# Editing a minibinder against a Collinsella DUF4176 protein

The target was a DUF4176 domain-containing protein from Collinsella, and the sequence used may represent a single domain of it. Its binding site combined an N-terminal loop of hydrophobic and acidic residues, a second loop bearing a glutamine, and an adjoining helix with a nonpolar patch beside a pair of aspartates.

Target sequence: MLCMVTTDDWLPIGSVVYVGGFEDPVMIVGYLGSDAGGGKVWDCFARRYPSGWSPDESDVMFDRDAIEGVLALGYQDEQFAALVDRLDALASELKGAAGPAGEGEAAR

Starting minibinder, 85 residues: GEEERRALIARVEELFRRLIEIVAAGGDPGERDRLIEEMRERVRELAGENASQARFNLMQTVRALRKGDEERARRKFGKLMGVFQ

Predicted structure:
């Protein structure tokens, strides 16, 4: 399913997307965190579709501009809309403080 | 039918033009919000099987309008109208 979204959009959790550097689609499960090494704050965390959580696999981390296709949008309501405003504000704060090191690369 | 669909699309475009005028003039937020709600209703009528994509792009359009960001509002509205093409 092709979707009319842009690279500056926050997608709802549960959205299933293709991300550069990964063969399988991933499902977004969270926002704005750092990998185990610290330093870079990523826009999104995701789990591999269809398996989801696995003890042997780390989260997939990426910025929004690494999204190459959207297979499905997750559930959306007024709570998600309010979250988007908070995400914009928090991303500005966290990425300004941490200093973005990469340009939309996905991490393993 | 097709005539009704064309009329809905034209109405949504008219509502957006009026919303841009309000934003550009620093106009009444109450009138802005009233027109936004009418636009939501018209988009809901248009969406059909594309409801999820329409809802997403409408949300982004409304966010931009409420922030007074005309350039972004036009861009997101273009994506919204693309859902109906």
């Amino acid at each position: 399913m092709l979707c009319m979204v842009t690279t500056d959009d926050w997608l709802p959790i549960g959205s299933v997307v293709y991300v550069g550097g990964f063969e399988d689609p991933v499902m977004i499960v969270g926002y704005l965190g750092s990998d185990a090494g610290g330093g870079k704050v990523w826009d999104c965390f995701a789990r591999r579709y269809p398996s989801g959580w696995s003890p042997d696999e780390s989260d997939v981390m990426f910025d929004r501009d690494a999204i190459e296709g959207v297979l499905a949008l997750g559930y959306q309501d007024e709570q998600f809309a309010a979250l988007v405003d908070r995400l914009d504000a928090l991303a500005s704060e966290l990425k300004g403080a941490a200093g973005p090191a990469g340009e939309g690369e996905a991490a393993r | 039918g097709e005539e009704e669909r064309r009329a809905l699309i034209a109405r949504v475009e008219e509502l957006f033009r009026r919303l841009i005028e309000i934003v550009a003039a620093g106009g009444d937020p109450g009138e802005r919000d009233r027109l936004i709600e009418e636009m939501r209703e018209r988009v809901r009528e248009l969406a059909g099987e594309n409801a999820s994509q329409a809802r997403f792009n409408l949300m982004q359009t409304v966010r931009a309008l409420r922030k007074g960001d005309e350039e972004r509002a036009r861009r997101k509205f273009g994506k919204l109208m693309g859902v109906f093409q």

All structures and binding effects described here were computed, and none was measured.

The binder approached with helices 3 and 4. On helix 3, Ser52 and Arg55 held target Gln76, Phe56 lay between the target's loops, and Gln53 and Asn57 hydrogen-bonded to its N-terminal backbone. Further along, binder Met59, Arg63 and Lys67 met the target's helix, while helix 4 faced the N-terminal loop.

Each candidate was made by editing the best binder so far, called the reference.

## Helix 3 around target Gln76

The first candidate combined Glu21Pro with Arg55Lys, and computed binding went up. Binder position 21, in helix 1, made no lasting contact with the target as either residue. Lys55 did what the arginine had done, lying against target Gln76 and hydrogen-bonding to its backbone, while binder Phe56 lost its packing against target Trp10. These contacts did not explain the gain, and neither edit could be credited alone. Both were carried forward in the new reference.

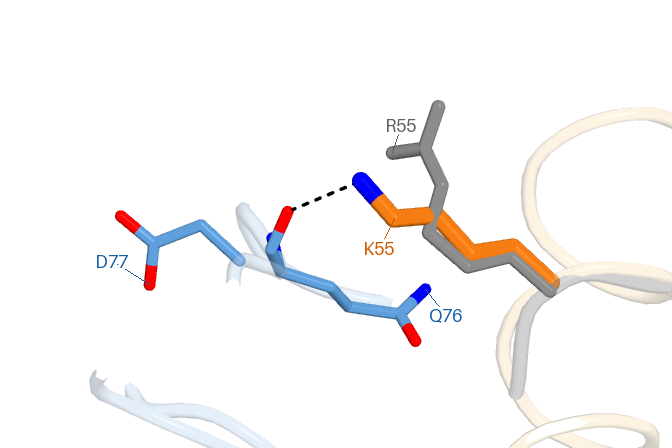
Arg55Lys beside target Gln76 and Asp77, with the old side chain in gray, the new one in orange and the target's residues in blue. The close-ups each come from a single predicted structure, whose polar contacts are dashed; the text goes by what most predictions agree on, which may be fewer bonds.

With Phe56Arg and Lys79Met, computed binding went down sharply. Phe56 had nestled among target Val5, Asp9, Leu11, Leu73 and Gln76, and binder Lys79 had rested on target Thr6 from helix 4. The candidate could not be placed reliably on the target, so its new contacts were unknown. Burying a charge in a largely nonpolar pocket was a plausible cause, although the other edit may have contributed.

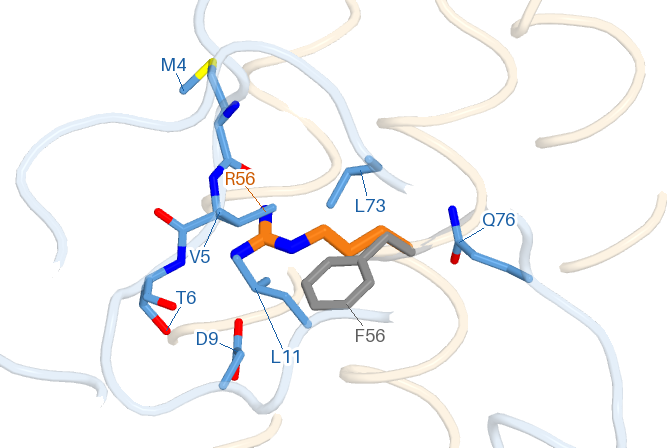
Phe56Arg, overlaid on the reference's pose, near target Val5, Asp9, Leu11, Leu73 and Gln76.

Next came Phe56Met, Asn57Phe, Met59Gln and Lys76Ala, which together sent computed binding far down. Besides the pocket contacts of Phe56, the reference had a hydrogen bond from Asn57 to the backbone of target Met4, and packing of Met59 against target Phe80 and Ala81. Binder Lys76 had hydrogen-bonded to target Thr6 and paired with target Asp8 and Asp9. Each edit changed the chemistry behind one of these interactions, and no trustworthy complex emerged to show which mattered most.

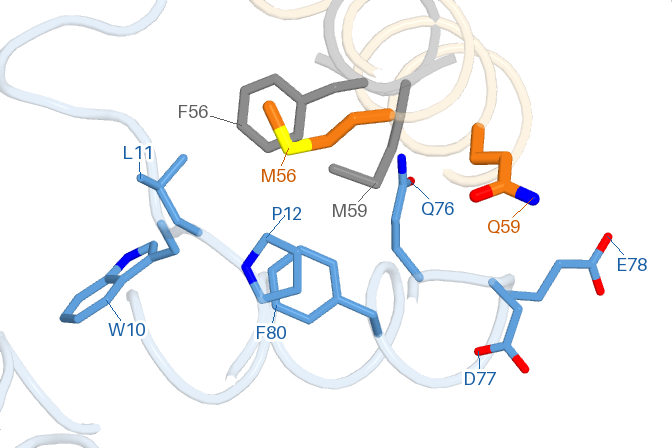
Phe56Met and Met59Gln with target Trp10, Leu11, Pro12, Gln76 and Phe80.

Pairing Ser52Ala with Met59Trp brought computed binding down. Ser52 had hydrogen-bonded to target Gln76 through its side chain and backbone, and binder Met59 had covered the nonpolar patch of the target's helix. Alanine lacks the hydroxyl, and tryptophan may have been too bulky for a spot that suited a flexible methionine. Both explanations stayed tentative, since the candidate's position on the target was uncertain.

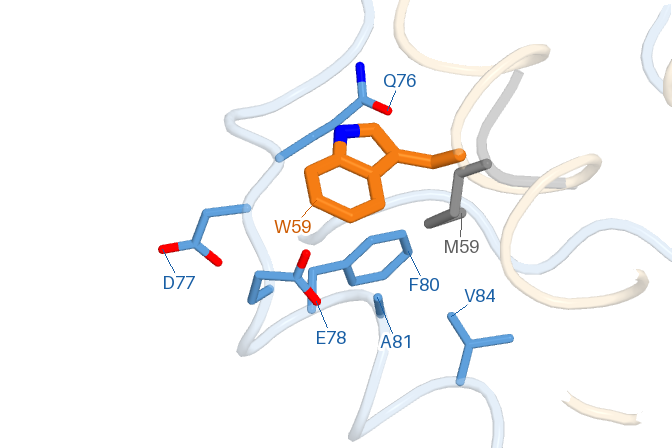
Met59Trp with target Gln76, Phe80, Ala81 and Val84.

Lys55Thr was tried alone, and computed binding went down steeply. The lysine had stretched along target Gln76 to its backbone, whereas the threonine variant had no well-defined binding mode. A short, β-branched side chain probably could not span that distance. Threonine also gave up a positive charge facing an acidic target, and it is less at home in a helix.

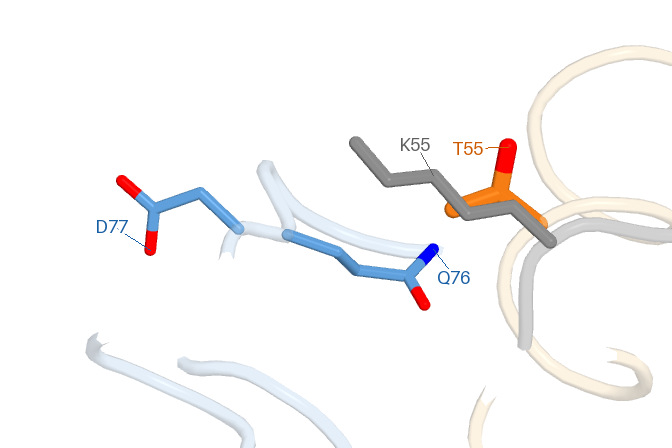
Lys55Thr beside target Gln76 and Asp77.

## The central pocket and its charged flanks

A candidate carrying Gln53Ser, Phe56Val, Arg63Glu and Gly82Asp took computed binding a long way down. In the reference, Gln53 had only grazed the target's N-terminus and Leu73, and binder Gly82 had just brushed target Met4. Binder Phe56 had occupied the pocket, while Arg63 had lain on target Val84 and formed salt bridges with target Asp85 and Asp88. No dependable arrangement was found for the candidate. An underfilled pocket and a reversed charge beside the aspartates were the likeliest causes.

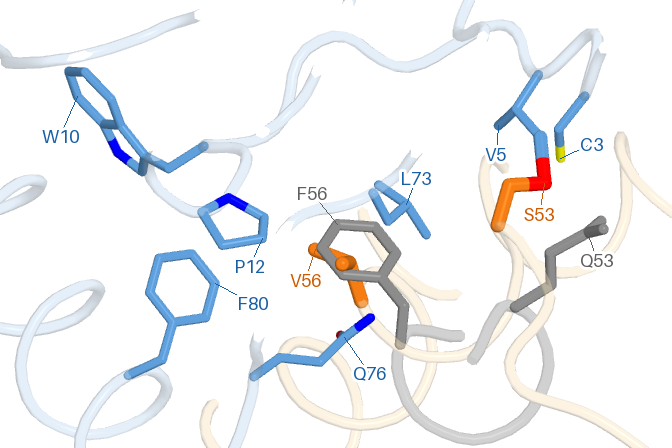
Phe56Val and Gln53Ser with target Cys3, Val5, Trp10, Pro12, Leu73 and Gln76.

After Asn57Gln, Gln60Glu, Arg63Glu and Lys67Arg, computed binding again went down heavily. Asn57 had bonded to the target's backbone, binder Gln60 had rested against target Asp9, and binder Arg63 and Lys67 had shared target Asp85 and Asp88. The modelled complex was too uncertain to read. The edits at 57 and 67 were chemically conservative, but each new glutamate would have faced an acidic patch, which suggested repulsion.

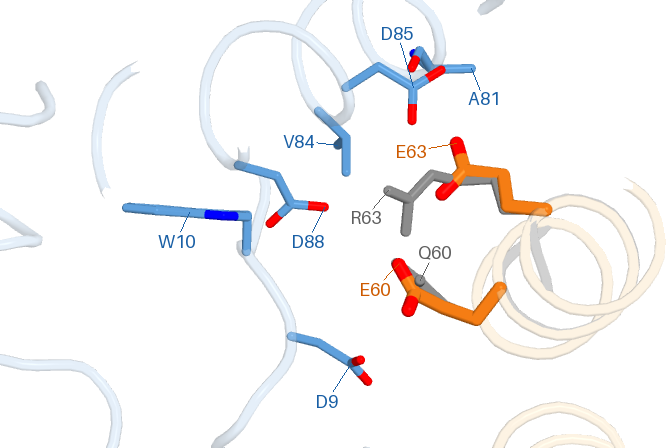
Arg63Glu and Gln60Glu, overlaid on the reference's pose, near target Asp9, Val84, Asp85 and Asp88.

Phe56Tyr was tried alone, and computed binding went up by a wide margin. The ring stayed against target Val5, Leu11, Leu73 and Gln76, and the residue's backbone kept its hydrogen bond to that glutamine. Tyr56 gave up packing with target Asp9, took up packing with target Trp10 and Pro12, and formed a new hydrogen bond to the backbone of that tryptophan. The pocket appeared to suit an aromatic ring tipped with a hydroxyl, which could fill the nonpolar space while satisfying a polar backbone group. This candidate became the reference.

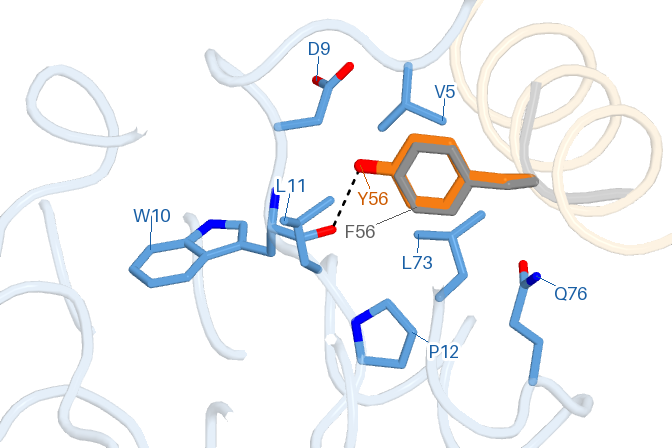
Phe56Tyr among target Val5, Asp9, Trp10, Leu11, Pro12, Leu73 and Gln76.

Combining Lys55Arg, Asn57Leu, Met59Leu and Lys76Leu drove computed binding far down. All the new side chains still touched the target: Arg55 at its Gln76, Leu57 at its Met4, Leu59 at its Phe80 and Ala81, and Leu76 at its Thr6. However, the hydrogen bonds from binder positions 55, 57 and 76 disappeared, as did the salt bridges from position 76 to target Asp8 and Asp9. Binder Lys79 also came away from target Met4. Nonpolar contact seemed a poor substitute for the polar interactions lost together.

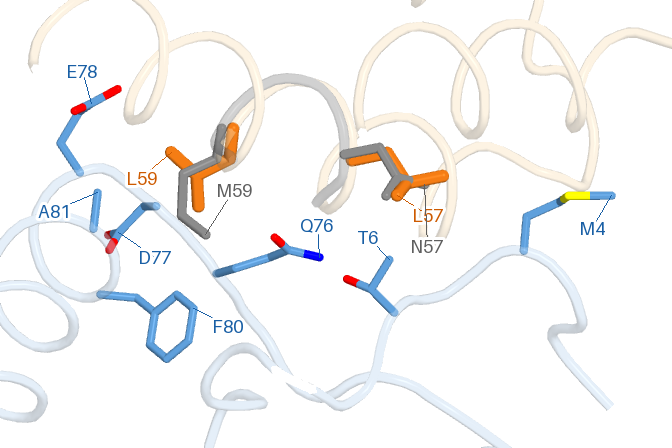
Met59Leu and Asn57Leu with target Met4, Thr6, Phe80 and Ala81.

With Gln53Leu, Lys55His, Arg63Gln and Val83Ile, computed binding went down markedly. In this reference, Gln53 lay against target Leu2 and Val5 and hydrogen-bonded to the backbone of target Met4, a residue that binder Val83 also touched. Binder Lys55 still held target Gln76, and binder Arg63 still paired with target Asp85 and Asp88. The candidate did not settle convincingly on the target. Losing the polar group at 53 and the positive charges at 55 and 63 could each have played a part.

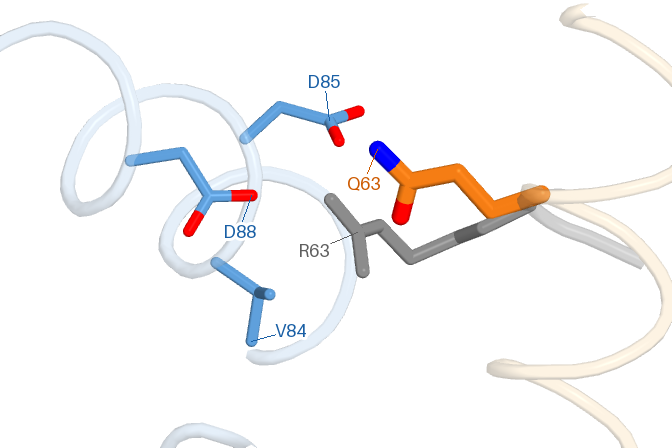
Arg63Gln, overlaid on the reference's pose, near target Val84, Asp85 and Asp88.

The single edit Ser52Phe sent computed binding sharply down. By then the serine's only steady contact was a hydrogen bond from its backbone to target Gln76, which phenylalanine could in principle also make. The candidate nevertheless had no reliable placement, perhaps because the large ring kept helix 3 from approaching closely enough.

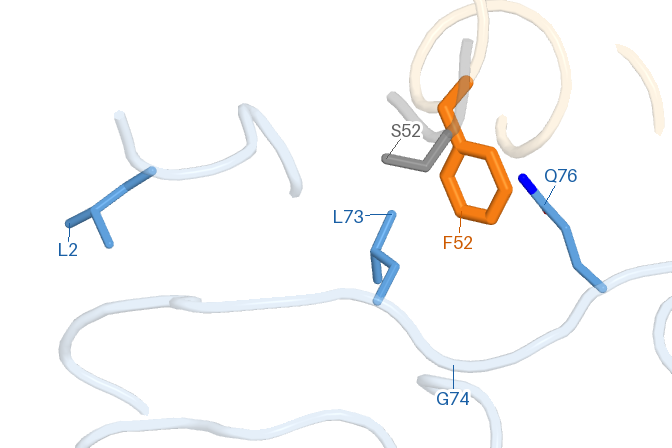
Ser52Phe with target Leu2, Leu73, Gly74 and Gln76.

Gln53Leu, Tyr56Val, Arg63Asp and Arg72Lys came next, and computed binding went down a long way. Leucine could not reproduce the side-chain hydrogen bond of Gln53, and valine had neither the ring nor the hydroxyl of Tyr56. Binder Asp63 would have faced the target aspartates that arginine had engaged. The edit at 72 preserved the charge that had paired with target Asp8 and Asp9. With no credible model of the complex, the loss could not be divided among them.

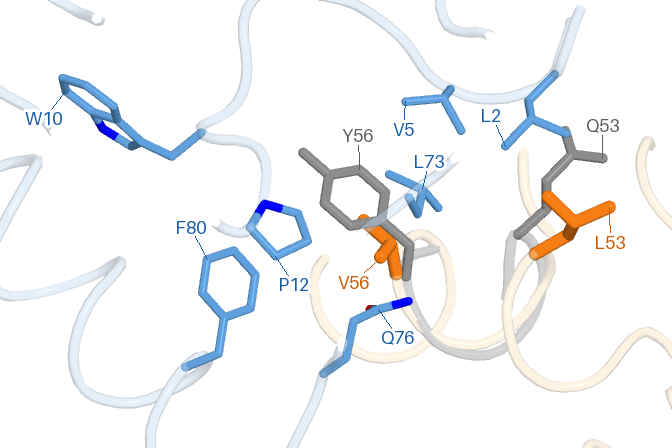
Tyr56Val and Gln53Leu, overlaid on the reference's pose, near target Leu2, Val5, Trp10, Pro12 and Leu73.

## The target's N-terminal loop and the pocket rim

With Asn50His, Gln53Glu, Arg72Lys and Gly82Glu, computed binding went up. Glu53 kept the hydrogen bond to the backbone of target Met4 and the contact with target Val5, but its other packing moved from target Leu2 to Cys3 and Met4. Binder His50, in a loop, brushed target Met4 where asparagine had made no lasting contact, and binder Glu82 touched that methionine as lightly as glycine had. Binder Lys72 paired with target Asp9 but no longer with Asp8.

Elsewhere, binder Arg63 gained a salt bridge to target Asp9, and binder Val83 lost its packing against target Met4. A better fit along the N-terminal loop may have been responsible, though no edit was isolated. All four were carried forward in the new reference.

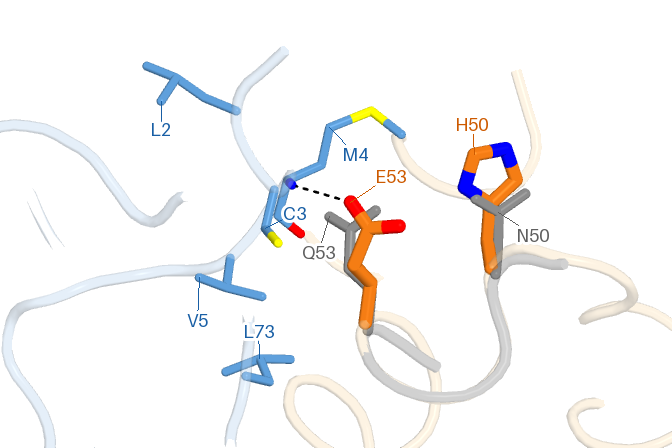
Gln53Glu and Asn50His with target Leu2, Cys3, Met4, Val5 and Leu73.

Lys55Arg with Lys76His left computed binding essentially unchanged. Arg55 lay against target Gln76 without the lysine's hydrogen bond. Binder His76 kept the hydrogen bond and packing with target Thr6 but lost the salt bridges to target Asp8 and Asp9, while binder Gln60 gained a hydrogen bond to the backbone of target Trp10. Either the lost interactions were worth little or the new one made up for them. The reference was retained.

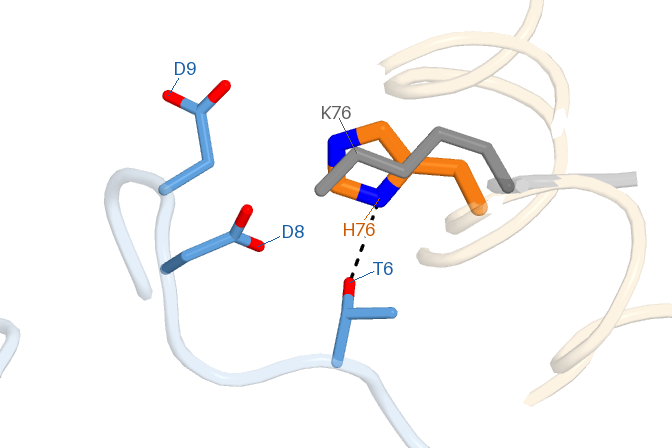
Lys76His beside target Thr6, Asp8 and Asp9.

For Lys55Ile on its own, computed binding went down. Isoleucine scarcely reached target Gln76, giving up the lysine's close packing and its hydrogen bond. Since arginine had been tolerated without that bond and threonine had fared badly, length and positive charge seemed the more important features here.

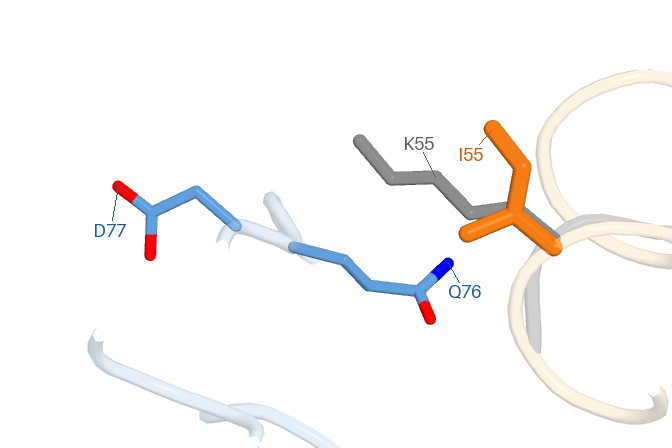
Lys55Ile beside target Gln76 and Asp77.

Asn57Leu, this time alone, brought computed binding down. The asparagine had hydrogen-bonded to the backbone of target Met4 and touched target Val5, whereas leucine simply rested against the methionine. Nearby packing shifted: binder Glu53 traded target Cys3 for Leu2, and binder Glu82 and Val83 closed on target Met4. Binder Lys76 and Lys79 lost packing with target Thr6 and Val5, respectively. The extra contact around the methionine apparently did not repay the loss of a polar partner for its backbone.

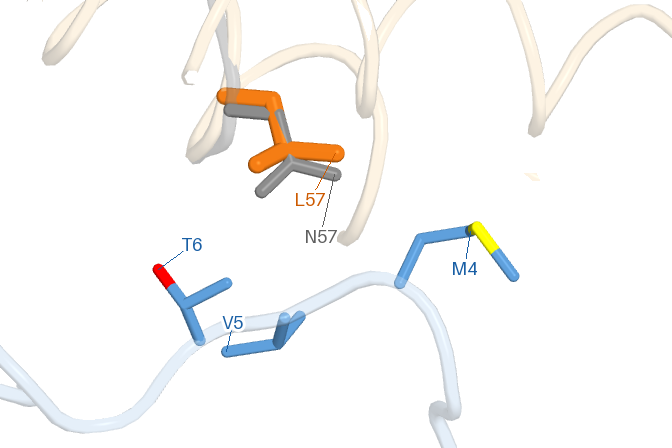
Asn57Leu beside target Met4, Val5 and Thr6.

## The interface as a whole

The best design carried Glu21Pro, Asn50His, Gln53Glu, Arg55Lys, Phe56Tyr, Arg72Lys and Gly82Glu. Its computed binding was far above that of the starting binder, and its interface was predicted with confidence.

Final sequence: GEEERRALIARVEELFRRLIPIVAAGGDPGERDRLIEEMRERVRELAGEHASEAKYNLMQTVRALRKGDEEKARRKFGKLMEVFQ

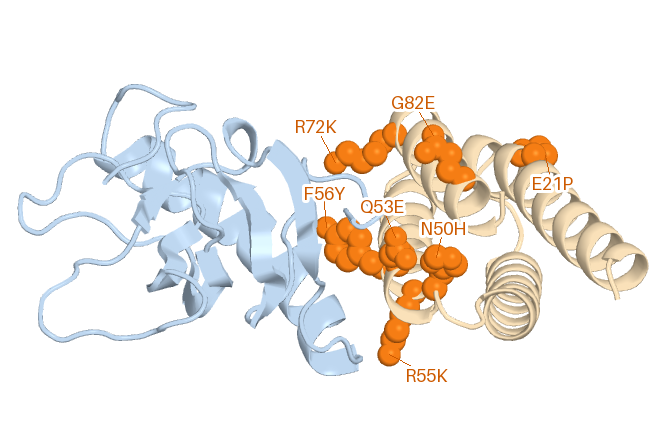
The final complex, with the target in pale blue, the binder in pale orange and the side chains that differ from the start as orange spheres.

The predictions favored an interface carried by binder helix 3, with Tyr56 filling the pocket between the target's loops and bonding to the backbone of target Trp10. Beside target Gln76, they favored a small serine at binder position 52 and a long, positive side chain at 55. Along the target's N-terminal backbone, they preferred hydrogen-bonding side chains, with firmer evidence for binder Asn57 than for Glu53.

Support for the remaining positions came only from combined edits and modelled contacts. These pointed to a flexible, nonpolar Met59 against target Phe80, and to positive charges at binder positions 63 and 67 facing target Asp85 and Asp88. On helix 4, Lys72, Arg75 and Lys76 complemented target Asp8 and Asp9, although histidine was tolerated at 76, and binder Lys79 lay along the N-terminal loop.

The predictions most clearly disfavored a bulky ring at binder position 52, β-branched residues at 55 and leucine at 57. Less directly, they argued against a nonaromatic residue at 56 and against acids at 60 or 63, where the binder faced the target's own aspartates.